Researcher: The target is an acyl-CoA thioester hydrolase from Alphaproteobacteria: MTGPVSFETARLTRRVAQPGDIDALGHVNNAVYVTWVQDAGVEHWFAVAPDAVKARVHWVCLRHEVDYREPVLEGEEVEVRTWLGRVSGPRFDRHVDVRKPGAKRFSCRAVTTWLMLESATGRPLRVGDDVLEAFGLVPSGHRV

The starting binder is a nanobody: EVQLVESGGGLVQAGGSLRLSCVASGINGRLKFVAWYRQPPGNERDWVATIYGSLEFYADSVKGRFTVSRDNAKNTLYLQMNSLEPEDTATYYCWDNNFPIWGQGTLVTVSS

Structure prediction before any mutation:
Amino acid sequence: MTGPVSFETARLTRRVAQPGDIDALGHVNNAVYVTWVQDAGVEHWFAVAPDAVKARVHWVCLRHEVDYREPVLEGEEVEVRTWLGRVSGPRFDRHVDVRKPGAKRFSCRAVTTWLMLESATGRPLRVGDDVLEAFGLVPSGHRV
Amino acid sequence: EVQLVESGGGLVQAGGSLRLSCVASGINGRLKFVAWYRQPPGNERDWVATIYGSLEFYADSVKGRFTVSRDNAKNTLYLQMNSLEPEDTATYYCWDNNFPIWGQGTLVTVSS
Repeated sequence: MTGPVSFETARLTRRVAQPGDIDALGHVNNAVYVTWVQDAGVEHWFAVAPDAVKARVHWVCLRHEVDYREPVLEGEEVEVRTWLGRVSGPRFDRHVDVRKPGAKRFSCRAVTTWLMLESATGRPLRVGDDVLEAFGLVPSGHRV
Repeated sequence: EVQLVESGGGLVQAGGSLRLSCVASGINGRLKFVAWYRQPPGNERDWVATIYGSLEFYADSVKGRFTVSRDNAKNTLYLQMNSLEPEDTATYYCWDNNFPIWGQGTLVTVSS
């Protein structure tokens, strides 16, 4: 199993705070962090999911739980780490940690509940082994 | 009421280009997480491309040839298809992730 399941194994991407991300108080707007959180999850799915799986299922966000700590200023780089959490039927939790390189404290940390839907019907669909394999959470062709 | 209407399909020779449009009614400014799919004759529906905010994703079979884009002021999703191949022959559908509805489709036929 090679999929990201912890901060230490997280899928890492980087962003630079743009002028448009900055609020009247001079730091990244809290709503912008939510956009970065969603982008990380969407990017990960489309990077690893086979085309056949992308044809059959899609995801909608049910809930973001977000904590804010260290502000990020215009032009600052952040590390965006994402990893997977609990699977519960059609729901899949995703973690995101946003922090400046080398920082001991996060700027934003989130847990997002994603709901998997069958694209043809729009109905919730239990997360199966094909999805877990795509994320590297189970071996190909095996169940645990 | 929300409706998606695809257009721009037709008959084109291999190597040619087409631009498909998908116009949404009833959801002004809501085309933030939308996709193109296609269904070849007698086959299953395939994923083609997705646009999400500023991010674009493409199936391997169309990378470098197809481009997805969006005009939020017109509630319109576009698919620019270049270097078309006979294997691209299909009915093309647009689809909205936030309200999982399908359009009626537009037929693209690529002749050799």

Where is the site?

Modeller: It spans helical target residues, including Gln38, Asp39, Val42, Phe46 and Lys54, and strand residues, including His58, Trp59, Val60, Trp114 and Leu117. Numbering is sequential along each chain, with no antibody scheme. Nothing here is measured; all structures and effects on binding are predictions.

Researcher: Would you expect aspartate in place of Leu55, in CDR2, to loosen the nanobody's hold?

Modeller: Yes, the predicted hold loosens. Neither this candidate nor the starting design has a reliable pose, so contacts cannot explain why. Leucine stays.

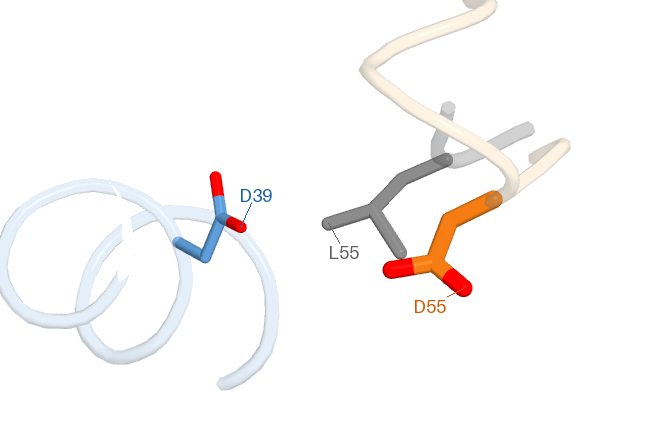
Aspartate (orange) in place of Leu55 (gray), with target Asp39 in blue. These views use one predicted model apiece and draw its polar contacts as dashes; the text counts only contacts that most of the models share.

Researcher: Describe the change in predicted affinity with tryptophan in place of Phe33, in CDR1.

Modeller: Predicted affinity rises sharply, and this becomes the working design. The previously uncertain pose is now defined, with Trp33 against target Val42 and Trp114. The larger ring probably covers that hydrophobic patch more fully.

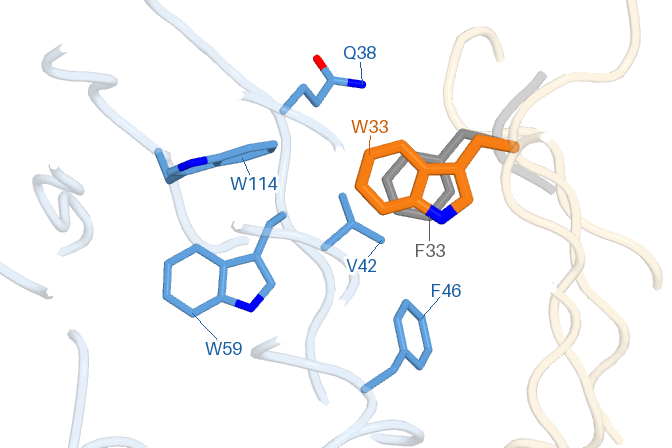
Tryptophan in place of Phe33, with target Val42, Phe46 and Trp114.

Researcher: Help me understand how leucine in place of Phe57, in CDR2, affects recognition.

Modeller: Predicted recognition suffers badly. Phe57 rests against target Phe46, whereas leucine leaves the pose uncertain. A branched side chain may be a poor replacement for ring-to-ring packing.

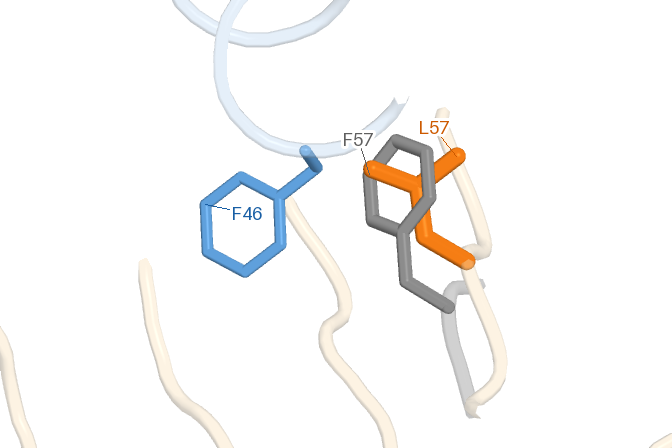
Leucine in place of Phe57, with target Phe46.

Researcher: Does lysine in place of Thr50, in CDR2, make a better binder than the working design?

Modeller: No, it is predicted to be far poorer. Thr50 also touches target Phe46, and with lysine no dependable pose emerges. A long, charged side chain probably fits badly beside that ring.

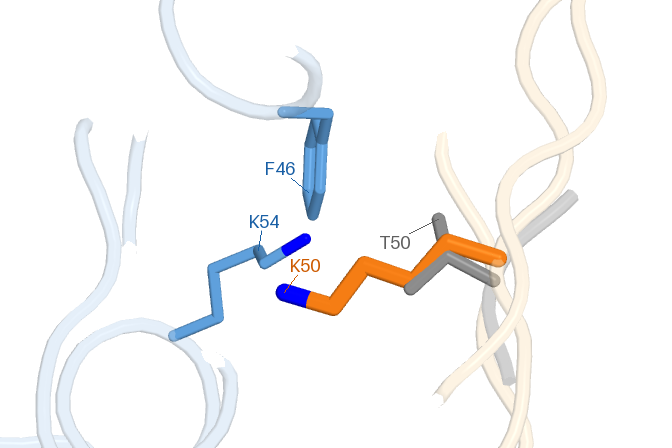
Lysine in place of Thr50, with target Phe46 and Lys54.

Researcher: Comment on whether glutamine in place of Phe57 favours or disfavours binding.

Modeller: It disfavours predicted binding. Glutamine keeps the packing against target Phe46 and adds hydrogen bonds to that residue's backbone and to target Lys54. These apparently do not repay the loss of the aromatic ring.

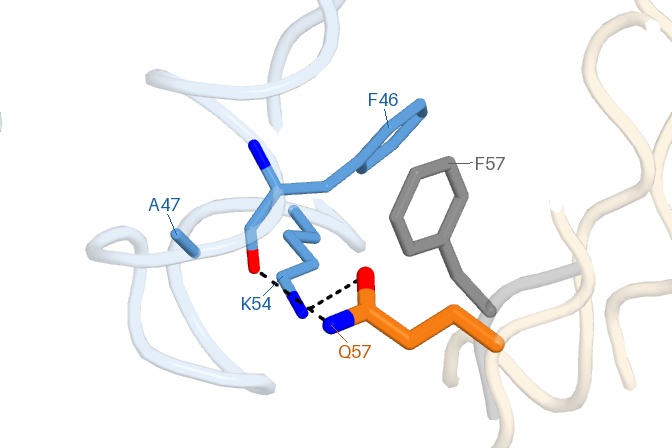
Glutamine in place of Phe57, with target Phe46, Ala47 and Lys54.

Researcher: Would tyrosine in place of Asn97, in CDR3, loosen the hold?

Modeller: Yes, the modelled hold loosens greatly. Asn97 only grazes target Trp59 and Val60, yet with tyrosine the binder cannot be placed reliably. Light contact may not mean there is room for a ring.

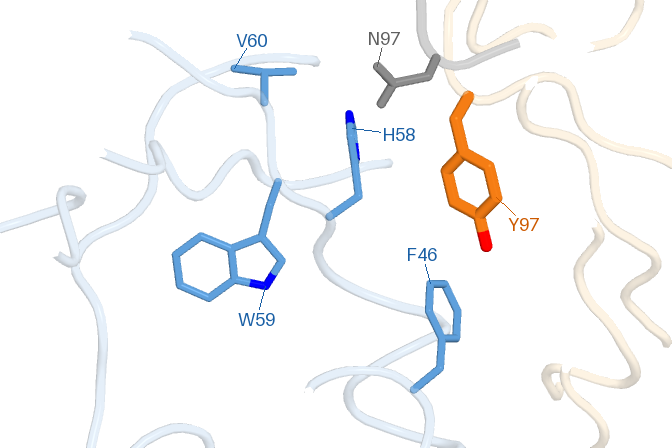
Tyrosine in place of Asn97, with target His58, Trp59 and Val60.

Researcher: What happens to predicted affinity with valine in place of Trp33?

Modeller: Predicted affinity falls steeply. The packing against target Val42 and Trp114 gives way to an uncertain pose. Valine is hydrophobic, like the original phenylalanine, so tryptophan's size and shape seem to matter.

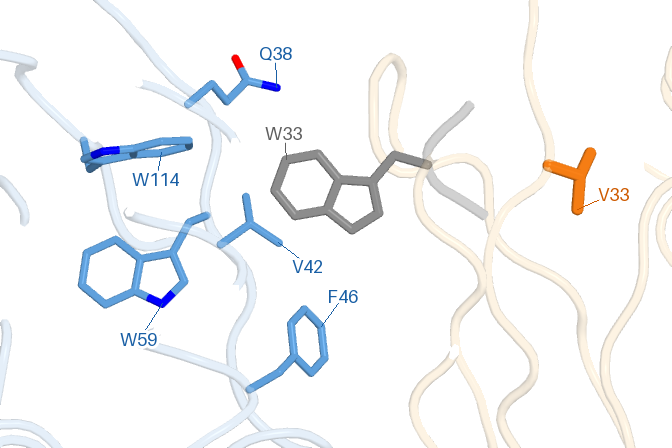
Valine in place of Trp33, laid onto the earlier design's pose, with target Val42 and Trp114.

Researcher: How does tryptophan in place of Asn97 affect recognition?

Modeller: Computed recognition suffers severely. Where asparagine brushes target Trp59 and Val60, tryptophan yields no trustworthy arrangement. As with tyrosine, crowding is a plausible cause.

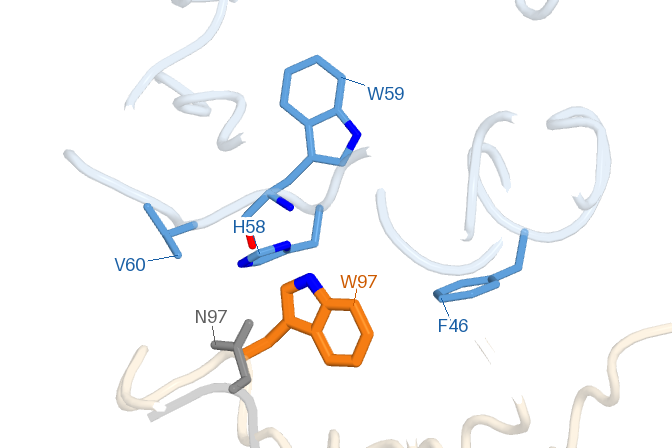
Tryptophan in place of Asn97, with target His58, Trp59 and Val60.

Researcher: Is the candidate with glutamate in place of Phe57 a better binder than the working design?

Modeller: No, it is expected to bind less well. Glutamate still lies against target Phe46, but a flexible, charged side chain is probably a poorer partner for that nonpolar face.

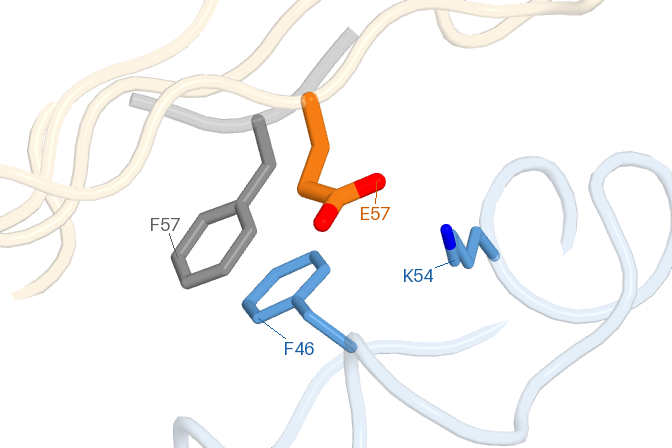
Glutamate in place of Phe57, with target Phe46 and Lys54.

Researcher: Does arginine in place of Tyr52, in CDR2, favour or disfavour binding?

Modeller: It strongly disfavours predicted binding. Tyr52 hydrogen-bonds to target Gln38 and Asp39 while packing against Asp39 and Val42. Arginine could in principle pair with the aspartate, but the pose becomes uncertain, suggesting that charge cannot replace tyrosine's fit.

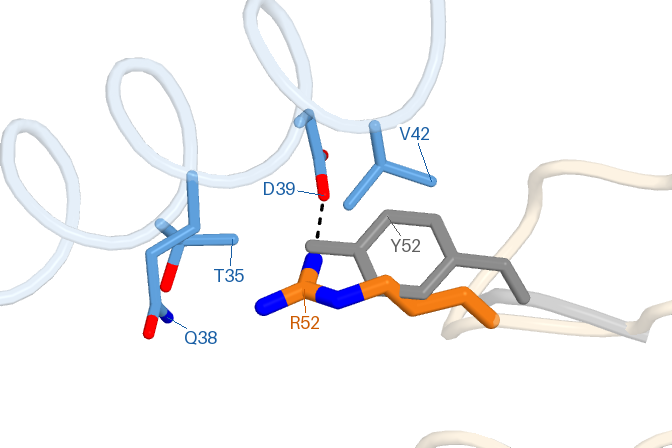
Arginine in place of Tyr52, with target Gln38, Asp39 and Val42.

Researcher: Would you expect serine in place of Phe57 to loosen the hold?

Modeller: Yes, the predicted hold loosens, and the pose is no longer clear. Serine is probably too small to cover target Phe46 as phenylalanine does.

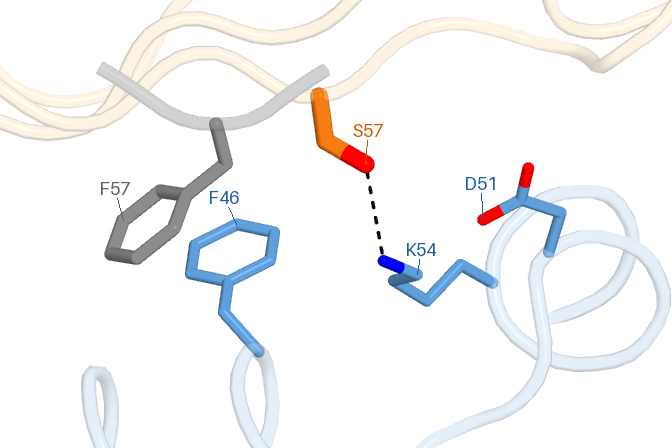
Serine in place of Phe57, with target Phe46, Asp51 and Lys54.

Researcher: Describe how predicted affinity responds to methionine in place of Phe57.

Modeller: Predicted affinity drops heavily, with no reliable pose to preserve the contact with target Phe46. Hydrophobicity alone seems insufficient, though the contacts do not explain why methionine and leucine fare worse than the polar substitutions.

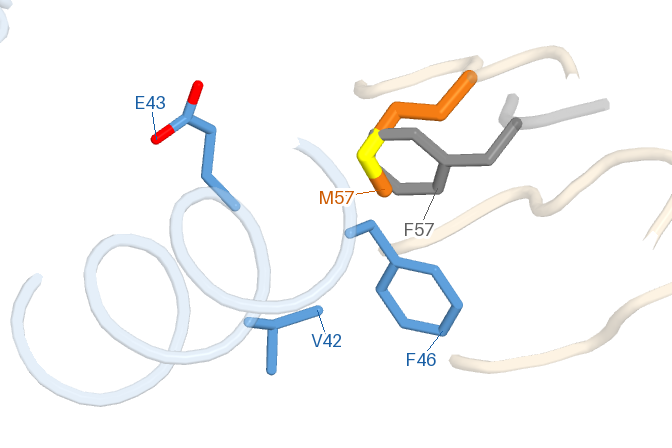
Methionine in place of Phe57, with target Val42, Glu43 and Phe46.

Researcher: I wonder what tyrosine in place of Thr50 does to recognition.

Modeller: Modelled recognition suffers greatly. Threonine sits against target Phe46, while tyrosine leaves the placement unresolved. Together with lysine, this suggests a space suited to a small side chain.

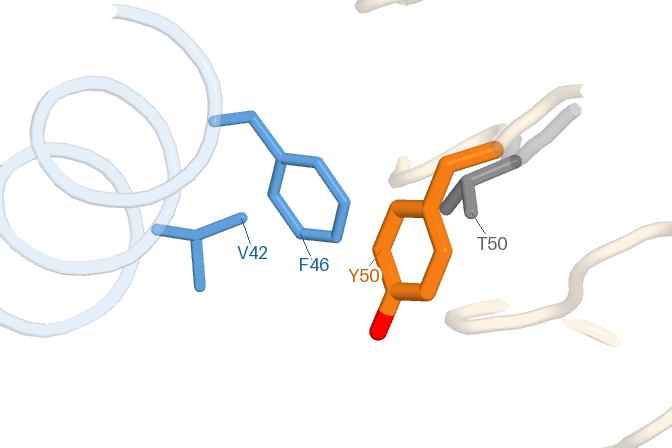
Tyrosine in place of Thr50, with target Val42 and Phe46.

Researcher: Is the version with aspartate in place of Tyr52 better than the working design?

Modeller: No, it is a much poorer binder in the prediction, without a settled pose. Aspartate removes the ring that meets target Val42, and may be repelled by target Asp39, which tyrosine hydrogen-bonds to.

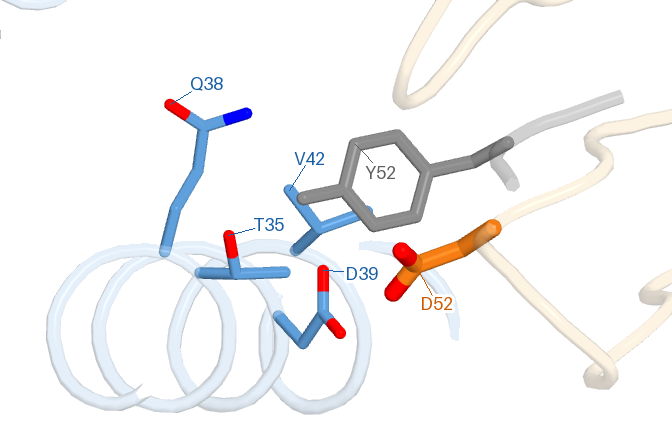
Aspartate in place of Tyr52, with target Gln38, Asp39 and Val42.

Researcher: Comment on whether histidine in place of Tyr52 favours or disfavours binding.

Modeller: It heavily disfavours computed binding, and the pose is doubtful. Histidine is aromatic and can hydrogen-bond, but probably lacks the reach to engage target Gln38, Asp39 and Val42 as tyrosine does.

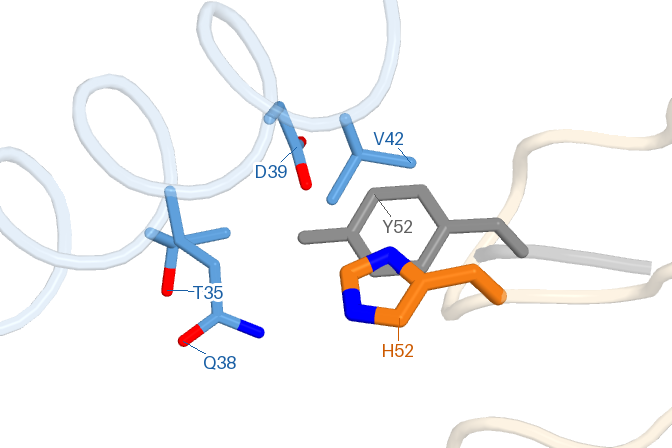
Histidine in place of Tyr52, with target Gln38, Asp39 and Val42.

Researcher: Would you expect tyrosine in place of Phe57 to loosen the hold?

Modeller: No, the predicted hold tightens greatly, and Tyr57 joins Trp33 in the working design. Tyrosine keeps the aromatic packing against target Phe46. Its hydroxyl may suit the polar surroundings, but no new hydrogen bond appears, so the contacts leave the gain unexplained.

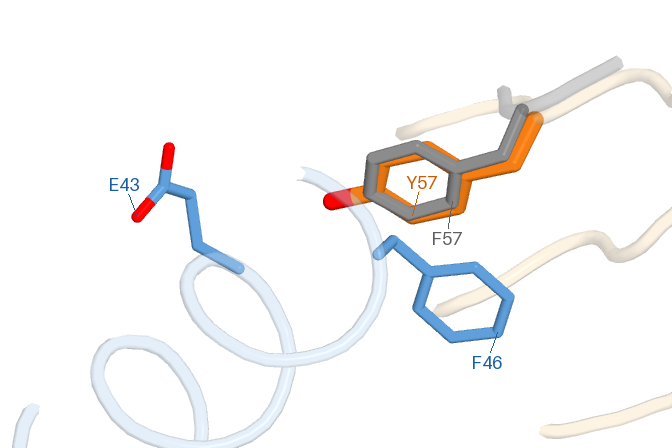
Tyrosine in place of Phe57, with target Glu43 and Phe46.

Researcher: How does predicted affinity change with arginine in place of Lys32, in CDR1?

Modeller: Predicted affinity holds about steady. Neither side chain keeps a consistent contact with the target, and both are positive, which probably explains the similarity. The working design retains lysine.

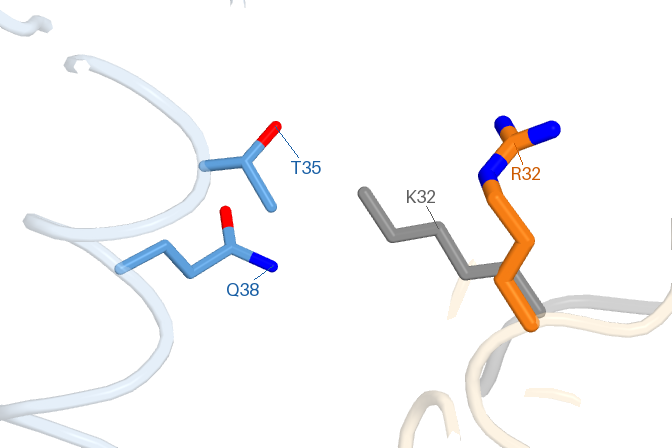
Arginine in place of Lys32, with target Thr35 and Gln38.

Researcher: Help me understand the effect on recognition of leucine in place of Pro100, in CDR3.

Modeller: Predicted recognition improves, and the substitution is kept. Proline only skims target His58, whereas leucine nestles against target Val60 and Leu117, plausibly a better hydrophobic match. In the binder's framework, Tyr37 gains a hydrogen bond to target His58, and Trp102 gains packing against that histidine while losing its hydrogen bond to the backbone of target Ser119.

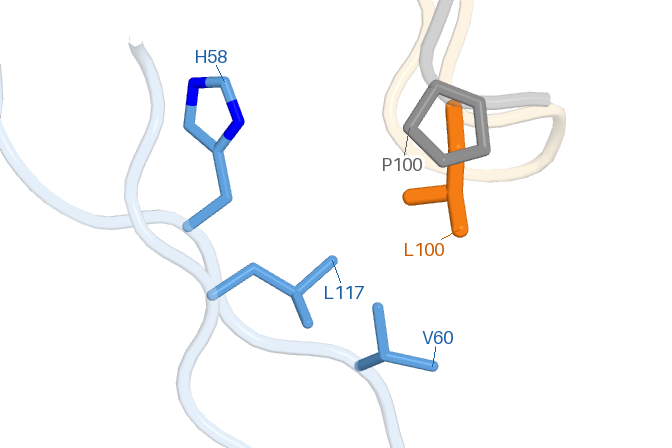
Leucine in place of Pro100, with target His58, Val60 and Leu117.

Researcher: Which design is best overall?

Modeller: The one carrying Trp33, Tyr57 and Leu100. It has a confidently modelled interface and is predicted to bind far better than the start: EVQLVESGGGLVQAGGSLRLSCVASGINGRLKWVAWYRQPPGNERDWVATIYGSLEYYADSVKGRFTVSRDNAKNTLYLQMNSLEPEDTATYYCWDNNFLIWGQGTLVTVSS

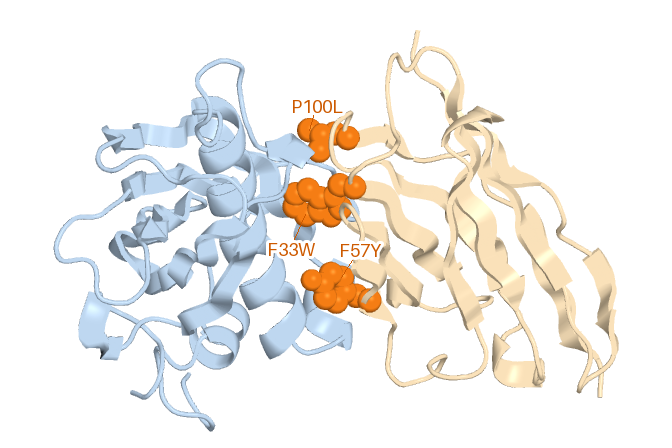
The final complex, with the target pale blue, the binder pale orange and side chains that differ from the start as orange spheres.

Researcher: What does this target want from a binder?

Modeller: The predictions favour particular aromatic side chains on the binder: tryptophan at 33 against target Val42 and Trp114, tyrosine at 52 bonding to target Gln38 and Asp39, and tyrosine at 57 against target Phe46. They also favour hydrophobic leucine at 100, against target Val60 and Leu117. Compact residues appear to suit the spaces between: threonine at 50 beside target Phe46, and asparagine at 97, which in the final design hydrogen-bonds to the backbone of target Trp59.

Other binder residues contribute contacts, though no substitution tests them. Trp47 lies against target Phe46, Asp51, Lys54 and Ala55, while the binder's Tyr37, Trp95 and Trp102 gather around target His58. The binder's Asp60 makes a backbone hydrogen bond to target Asp51, despite their like charges.

The predictions argue against shrinking position 33, putting long or bulky side chains at 50, adding large rings at 97, exchanging Tyr52 for a charged residue or histidine, and giving up the ring at 57, even for extra hydrogen bonds.